Designing a minibinder against centromere protein K

The starting design was a 69-residue minibinder with three helices, and it settled into no reliable position on its target, centromere protein K from Archelosauria. All structures and effects on binding described here were computed, and none has been tested by experiment.

The target sequence, possibly a single domain of the protein: MKNSVHLVLFLPFSLQHLLKDDLDSVLSAVQSKNKSLEEDLKRAFNEQQKKILQLKIYKKKLLTALGKFLEEHFPSPEKGGSKKKSQNSSLFLTSLTNILVDKSVSTPHEPYVPIDDSFWPPYLELLLRHGIAQRHPENPDRIRLEAFHE

The starting design: MDDLERIFKSFMKTLRNPNSSVEEFQEAFDKAFEEFFKYFEDSNKKDDEEYPEEVISFFAFMLKMILKL

Folding the sequences together gives this model.
Amino acid sequence: MKNSVHLVLFLPFSLQHLLKDDLDSVLSAVQSKNKSLEEDLKRAFNEQQKKILQLKIYKKKLLTALGKFLEEHFPSPEKGGSKKKSQNSSLFLTSLTNILVDKSVSTPHEPYVPIDDSFWPPYLELLLRHGIAQRHPENPDRIRLEAFHE
Amino acid sequence: MDDLERIFKSFMKTLRNPNSSVEEFQEAFDKAFEEFFKYFEDSNKKDDEEYPEEVISFFAFMLKMILKL
Repeated sequence: MKNSVHLVLFLPFSLQHLLKDDLDSVLSAVQSKNKSLEEDLKRAFNEQQKKILQLKIYKKKLLTALGKFLEEHFPSPEKGGSKKKSQNSSLFLTSLTNILVDKSVSTPHEPYVPIDDSFWPPYLELLLRHGIAQRHPENPDRIRLEAFHE
Repeated sequence: MDDLERIFKSFMKTLRNPNSSVEEFQEAFDKAFEEFFKYFEDSNKKDDEEYPEEVISFFAFMLKMILKL
């Protein structure tokens, strides 16, 4: 174990300078490689963030298109932004679905929404029957978006 | 009925490809929606009251697929 130190001490002075130059060259190469890797990692992270944002925007566009499809095929009571204070308390099917989706996405730990008079019973039954929504097991006056597990 | 199945199978083919880019994925969704809307426009949807069942089934399917994104 002692022989490694003695071997280095007996190297000629010119050989020690060459060893130092080799070590400096290796250090420079490692530093250059590390800088290149940092740039590559930053680029990959930025591309991943861009993909996540694009998917979020696209998901919203698809839900909007699906909502317009529902409005075309199911009767619409007068929507929010009503011109009059009429007693139109029934929600459009797409509005009811959006409430459940928004709750499930924004507060996944508390996905249940209380049923009130704006929940038109025929539309509520459609959502339950087709497995889009489910009732709370202990409080039938609360519903949530179905958990789509596969 | 065969047209809906064809549209669905084409969409699932892209969705199942693990190497699909974000752009290919978005294109598949745009194409599927365009074809589904066209199918329901071409169908005589004003002719029958049974239309709501097929429409709600399509809605349930598409909602499920979107939320899995």

Each mutant was made from the working design, meaning the best one so far, and compared with it. Residues belong to the binder unless identified as the target's.

1. Asparagine in place of Glu53, with tyrosine in place of Lys64, gave a predicted loss. Both mutations removed charges from helix 3, but with no dependable placement before or after, contacts could not explain the result.

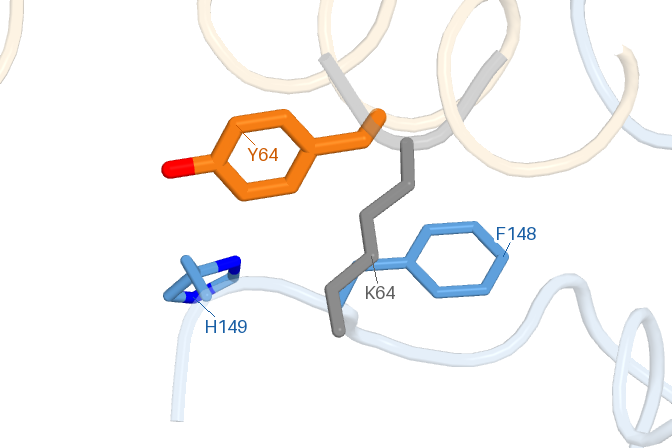
Tyrosine in place of Lys64, with target Phe148 and His149; the old side chain is gray, the new one orange and the target's residues blue. In every panel, a dashed line is a polar contact in that particular model; some don't hold up in repeat predictions, and the text doesn't count them.

2. Tyrosines in place of Phe29, Phe37 and Phe40 were predicted to be tolerated. Adding hydroxyl groups to these helix 2 rings left the binder's position unresolved, and the starting design was retained.

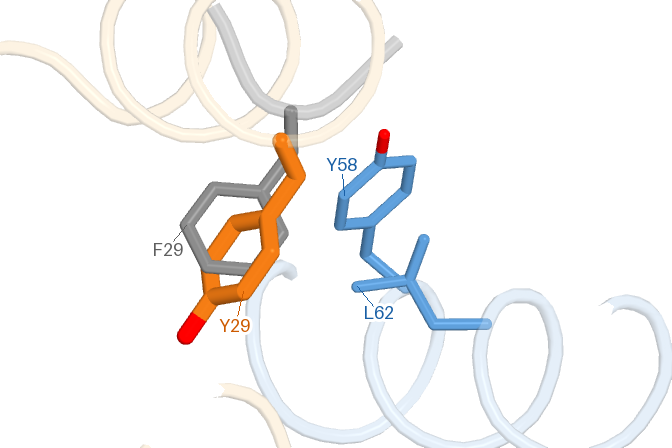
Tyrosine in place of Phe29, with target Tyr58 and Leu62.

3. Arginine in place of Lys45 and asparagine in place of Phe59 made little predicted difference and were not kept. Because the binder still lacked a defined interface, losing the ring said little about what position 59 might contribute to one.

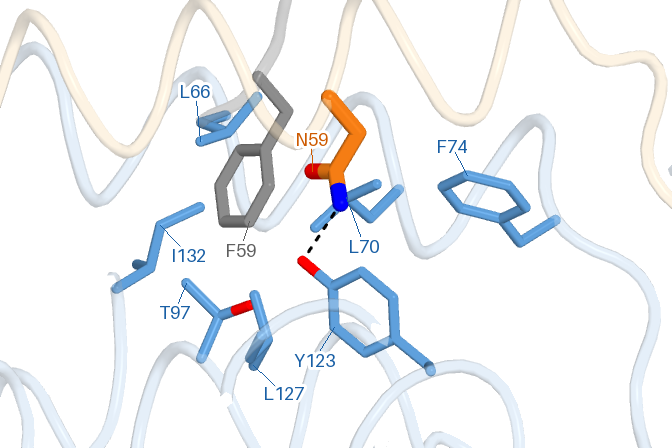
Asparagine in place of Phe59, with target Leu66, Leu70, Leu127 and Ile132.

4. Leucine in place of Ile56 was predicted to be neutral and was set aside. It merely moved the branch point of a hydrophobic side chain in helix 3, and the placement remained uncertain.

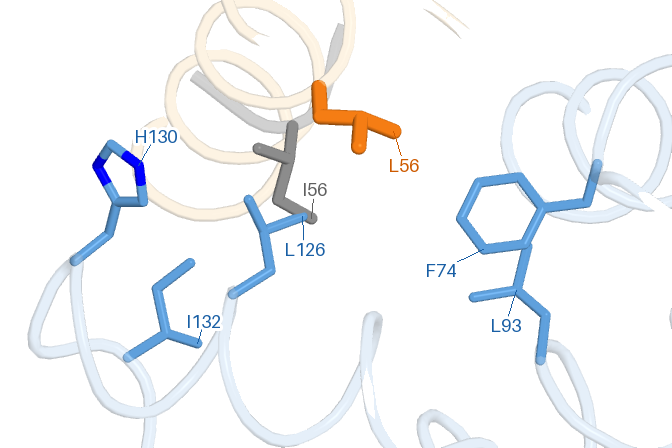
Leucine in place of Ile56, with target Phe74, His130 and Ile132.

5. Isoleucine in place of Val22, with methionine in place of Phe37, left the prediction essentially unchanged. Both helix 2 positions stayed hydrophobic, no clear binding mode emerged, and neither mutation was adopted.

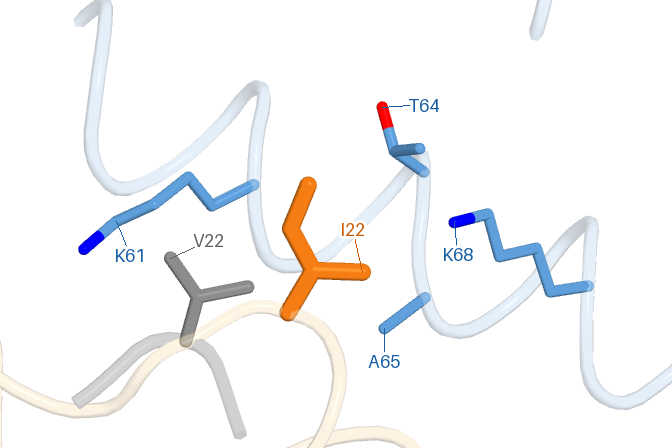
Isoleucine in place of Val22, with the old binder overlaid on the new pose beside target Lys61, Thr64, Ala65 and Lys68.

6. Alanine in place of Val55 was predicted to be tolerated. The binder could now be located, with this small helix 3 residue against the target's Phe74, but the mutant did not displace the starting design.

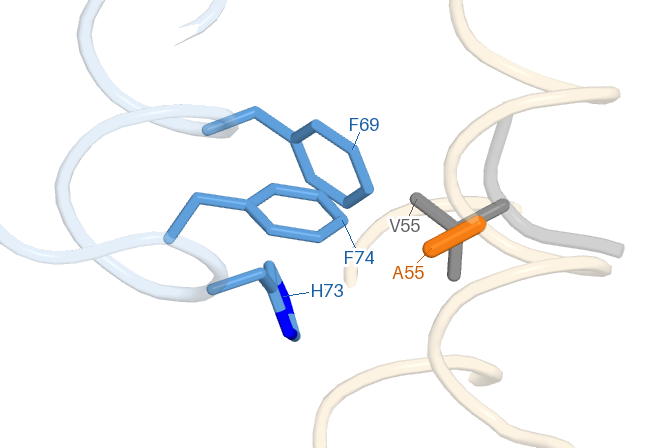
Alanine in place of Val55, with target Phe69, His73 and Phe74.

7. Tyrosine in place of Lys45 and leucine in place of Phe58 brought neither a predicted gain nor a loss. The new side chains, on helices 2 and 3 respectively, made no lasting contact with the target and were dropped.

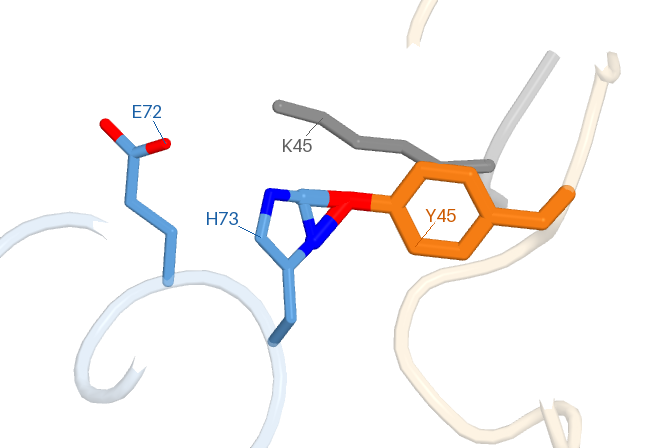
Tyrosine in place of Lys45, with target Glu72 and His73.

8. Proline in place of Val55 produced a predicted gain. Where the valine design had no settled position, proline nestled against the target's Phe69, His73 and Phe74. Its ring packs well on aromatic faces and restricts the backbone, either of which might explain why it achieved more than valine or alanine. This mutant became the working design.

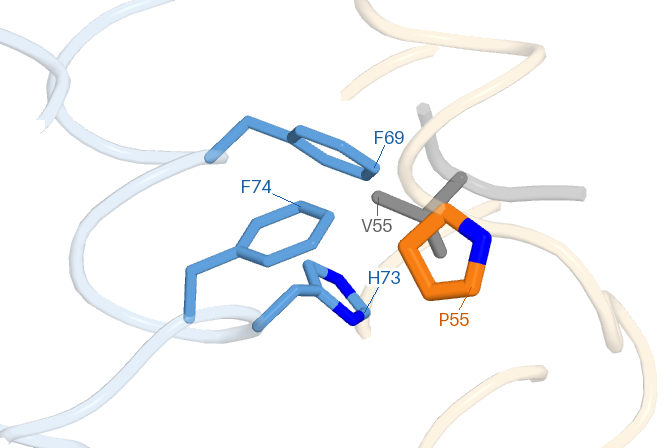
Proline in place of Val55, with target Phe69, His73 and Phe74.

9. Arginine in place of Lys68, at the end of helix 3, was predicted to be tolerated. Lysine had made no persistent contact, and arginine only grazed the target's Phe148, while Leu67 lost its packing against the target's Leu145. Lysine stayed.

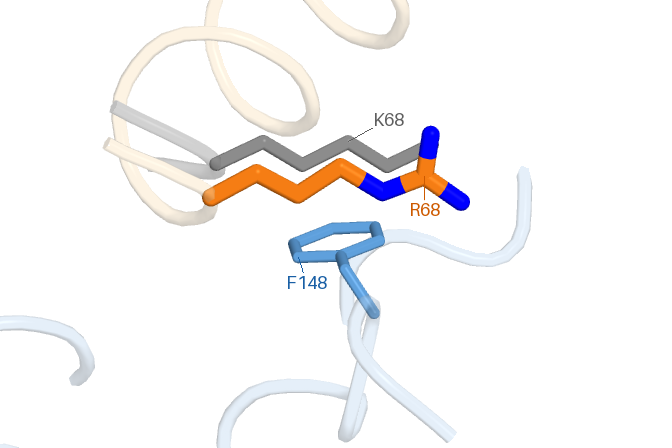
Arginine in place of Lys68, with target Phe148.

10. Serine in place of Asp47, with tryptophan in place of Phe59, was predicted to be damaging. Asp47 had been in a loop with no regular contact, whereas Phe59 had lain among the target's Leu66, Leu70, Thr97 and Ile132. The mutant lost its defined placement and was rejected. The larger ring may have fitted poorly in this setting, or the loop may have needed its aspartate.

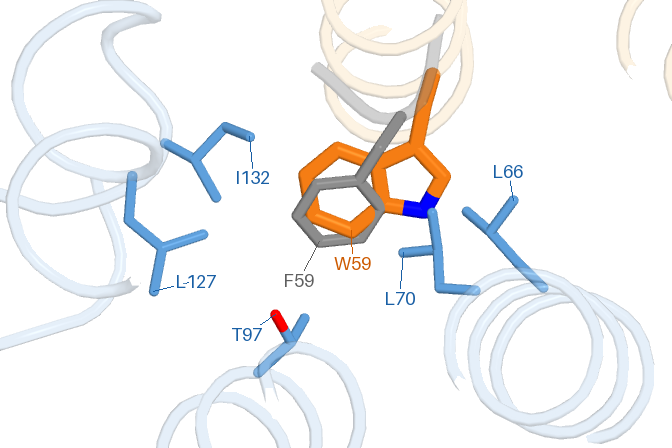
Tryptophan in place of Phe59, with target Leu66, Leu70, Thr97, Leu127 and Ile132.

11. Leucine in place of Phe29, aspartate in place of Glu49 and valine in place of Pro55 together gave a predicted loss, and the binder's position became uncertain again. Phe29 had rested on the target's Gln54, Leu55 and Tyr58, while Glu49, in a loop, had no stable partner. Undoing the helpful proline was a likely cause, although losing the Phe29 ring could have contributed. None was kept.

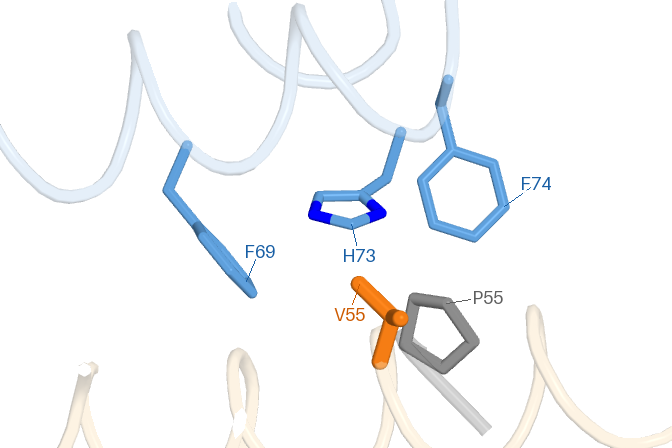
Valine in place of Pro55, with target Phe69, His73 and Phe74.

12. Lysine in place of Arg16 and isoleucine in place of Val22 were predicted to be advantageous, and both were carried forward. Position 16, in helix 1, made no consistent contact either way. Valine had touched the target's Glu47 and Lys50; isoleucine met its Lys50, Lys51 and Gln54. The extra carbon may have become useful once the binder had a settled position, unlike in mutant 5, but its effect was not isolated.

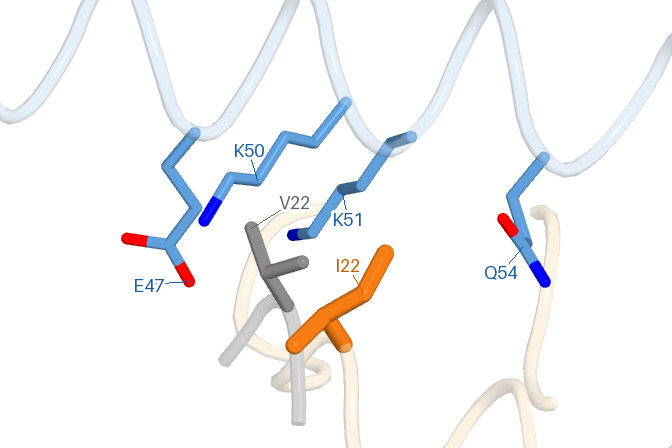
Isoleucine in place of Val22, with target Glu47, Lys50, Lys51 and Gln54.

13. Lysines in place of Phe25 and Ala60 yielded a predicted gain and entered the working design. On helix 3, Lys60 preserved alanine's contact with the target's Ile132 and added a hydrogen bond to the backbone of target His130. Asp48 also gained a hydrogen bond to target His73. On helix 2, Lys25 put a positive charge near the target's Lys51, where phenylalanine had packed, and Ser20 and Ile22 lost contact with that residue. The benefits around helix 3 plausibly outweighed this repulsion, though the mutations were not tried separately.

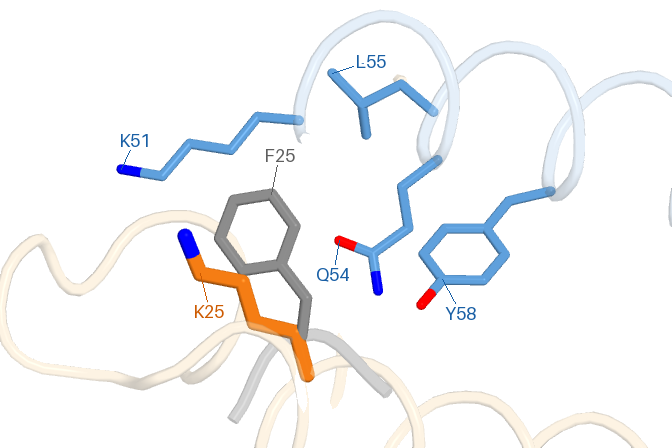
Lysine in place of Phe25, with target Lys51, Gln54, Leu55 and Tyr58.

14. Methionine in place of Phe59 was predicted to be tolerated. The flexible chain occupied much the same hydrophobic pocket but no longer reached the target's Leu66. Ile66 also lost that partner, while Leu63 picked it up, perhaps in compensation. The working design kept phenylalanine.

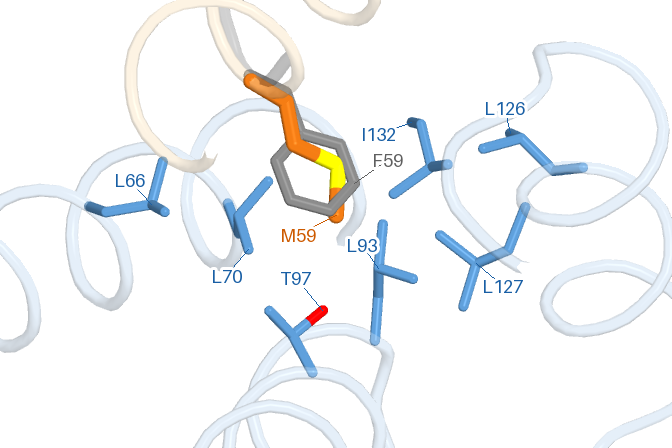
Methionine in place of Phe59, with target Leu66, Leu70, Leu93, Leu127 and Ile132.

15. Phenylalanine in place of Ile66 led to a predicted loss. Late in helix 3, isoleucine had fitted against the target's Leu62, Leu63 and Leu66. The ring kept only target Leu63 of these, reaching instead to target Lys59 and Val101. Despite new contacts elsewhere, the branched aliphatic chain seemed better matched to this leucine surface, and it was retained.

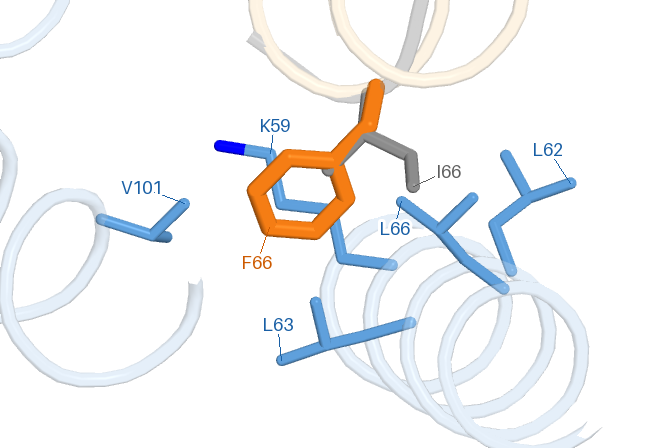
Phenylalanine in place of Ile66, with target Lys59, Leu62, Leu63, Leu66 and Val101.

16. Methionine in place of Phe37, tryptophan in place of Phe59 and arginine in place of Lys64 were predicted to be advantageous, and all were adopted. Met37 rested against the target's Ala65, which phenylalanine had only brushed. Trp59 kept most of the old pocket contacts, giving up target Thr97 but reaching target Phe74 and Leu126. Arg64 remained on the target's Phe148 and extended to its Glu150. Fuller packing was a plausible explanation, but no single mutation could be credited. Given the loss in mutant 10, any benefit from tryptophan may have depended on the surrounding sequence.

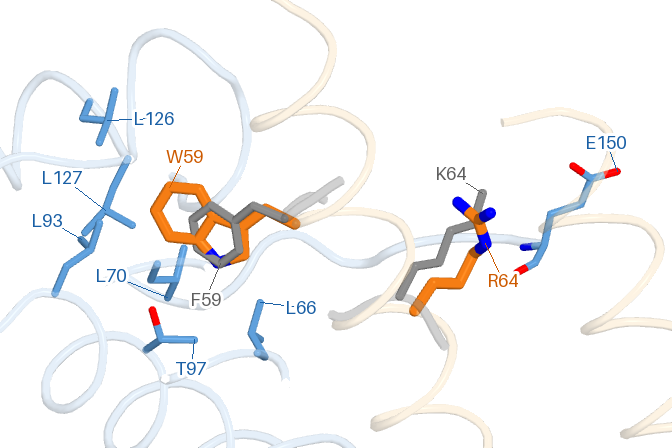
Tryptophan in place of Phe59 and arginine in place of Lys64, with target Leu66, Leu70, Leu93, Leu126 and Glu150.

17. Alanine in place of Phe11, with leucine in place of Phe29, caused a large predicted loss. Both rings, from helices 1 and 2, had pressed on the target's Tyr58. Alanine no longer reached it, while leucine held target Tyr58 and Leu62 but lost target Lys61. The binder shifted, and Leu15 left the target's Leu55. The aromatic cluster had probably braced this end of the interface, and a new hydrogen bond from Asp30 to target Tyr58 did not compensate. Both phenylalanines stayed.

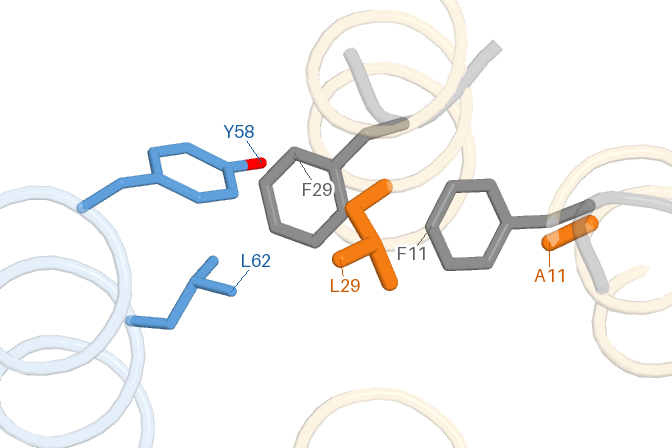
Leucine in place of Phe29 and alanine in place of Phe11, with the old binder overlaid on the new pose beside target Tyr58 and Leu62.

18. Valine in place of Lys60 was predicted to be severely damaging and was rejected. Valine touched the target's His130 and Ile132, but lost the backbone hydrogen bond and the contact with target Phe148. Leu63 also parted from target Phe148, and Gln26 lost a hydrogen bond to target Tyr58. This single mutation suggested that lysine's reach and terminal amino group mattered more than hydrophobic contact alone.

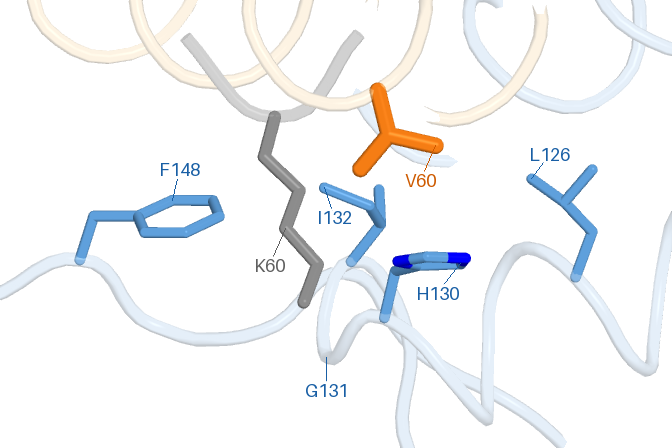
Valine in place of Lys60, with target His130, Ile132 and Phe148.

19. With serine in place of Leu69, the predicted loss was large. The binder's terminal leucine had lain against the target's Tyr58 and Lys59, and with a small polar residue there, the binder could no longer be reliably placed. Leucine, which was retained, probably secured the chain end by covering that ring and the lysine's hydrocarbon stem.

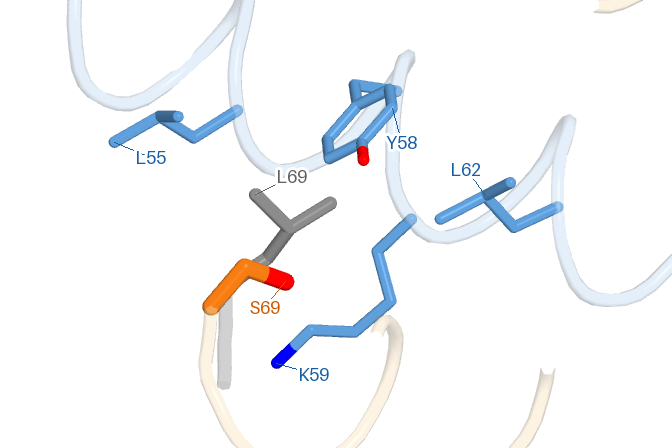
Serine in place of Leu69, with target Leu55, Tyr58, Lys59 and Leu62.

The best design overall was mutant 16, a large predicted gain over the start, with a confidently modeled interface. It had acquired Lys16, Ile22, Lys25, Met37, Pro55, Trp59, Lys60 and Arg64.

Its sequence: MDDLERIFKSFMKTLKNPNSSIEEKQEAFDKAFEEFMKYFEDSNKKDDEEYPEEPISFWKFMLRMILKL

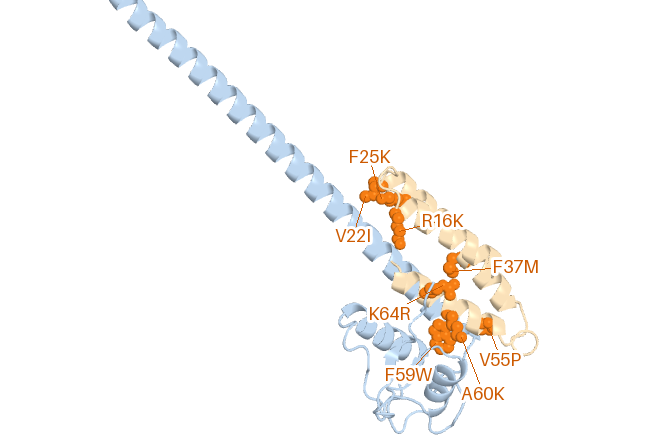
The final complex, with the target pale blue, the binder pale orange and the side chains that differ from the start as orange spheres.

The predictions favored a broad hydrophobic face, built mainly from helices 2 and 3, with hydrogen bonds at its margins. Proline at 55 suited the target's Phe69, His73 and Phe74, and isoleucine at 66 suited its Leu62 and Leu63. Position 59 filled the pocket around target Leu70, Leu93 and Leu127 with a sizable hydrophobic side chain: phenylalanine and methionine were comparable, and tryptophan was favored in only one combination. Phenylalanines at 11 and 29 and leucine at 69 surrounded the target's Tyr58, while position 60 called for a long hydrogen-bond donor able to reach the backbone of target His130. Ile22, Met37 and Arg64 added packing, but were supported only as parts of combined mutations. The predictions argued against shrinking the side chains around target Tyr58, shortening Lys60 to valine, returning to valine at 55, or putting an aromatic ring at 66.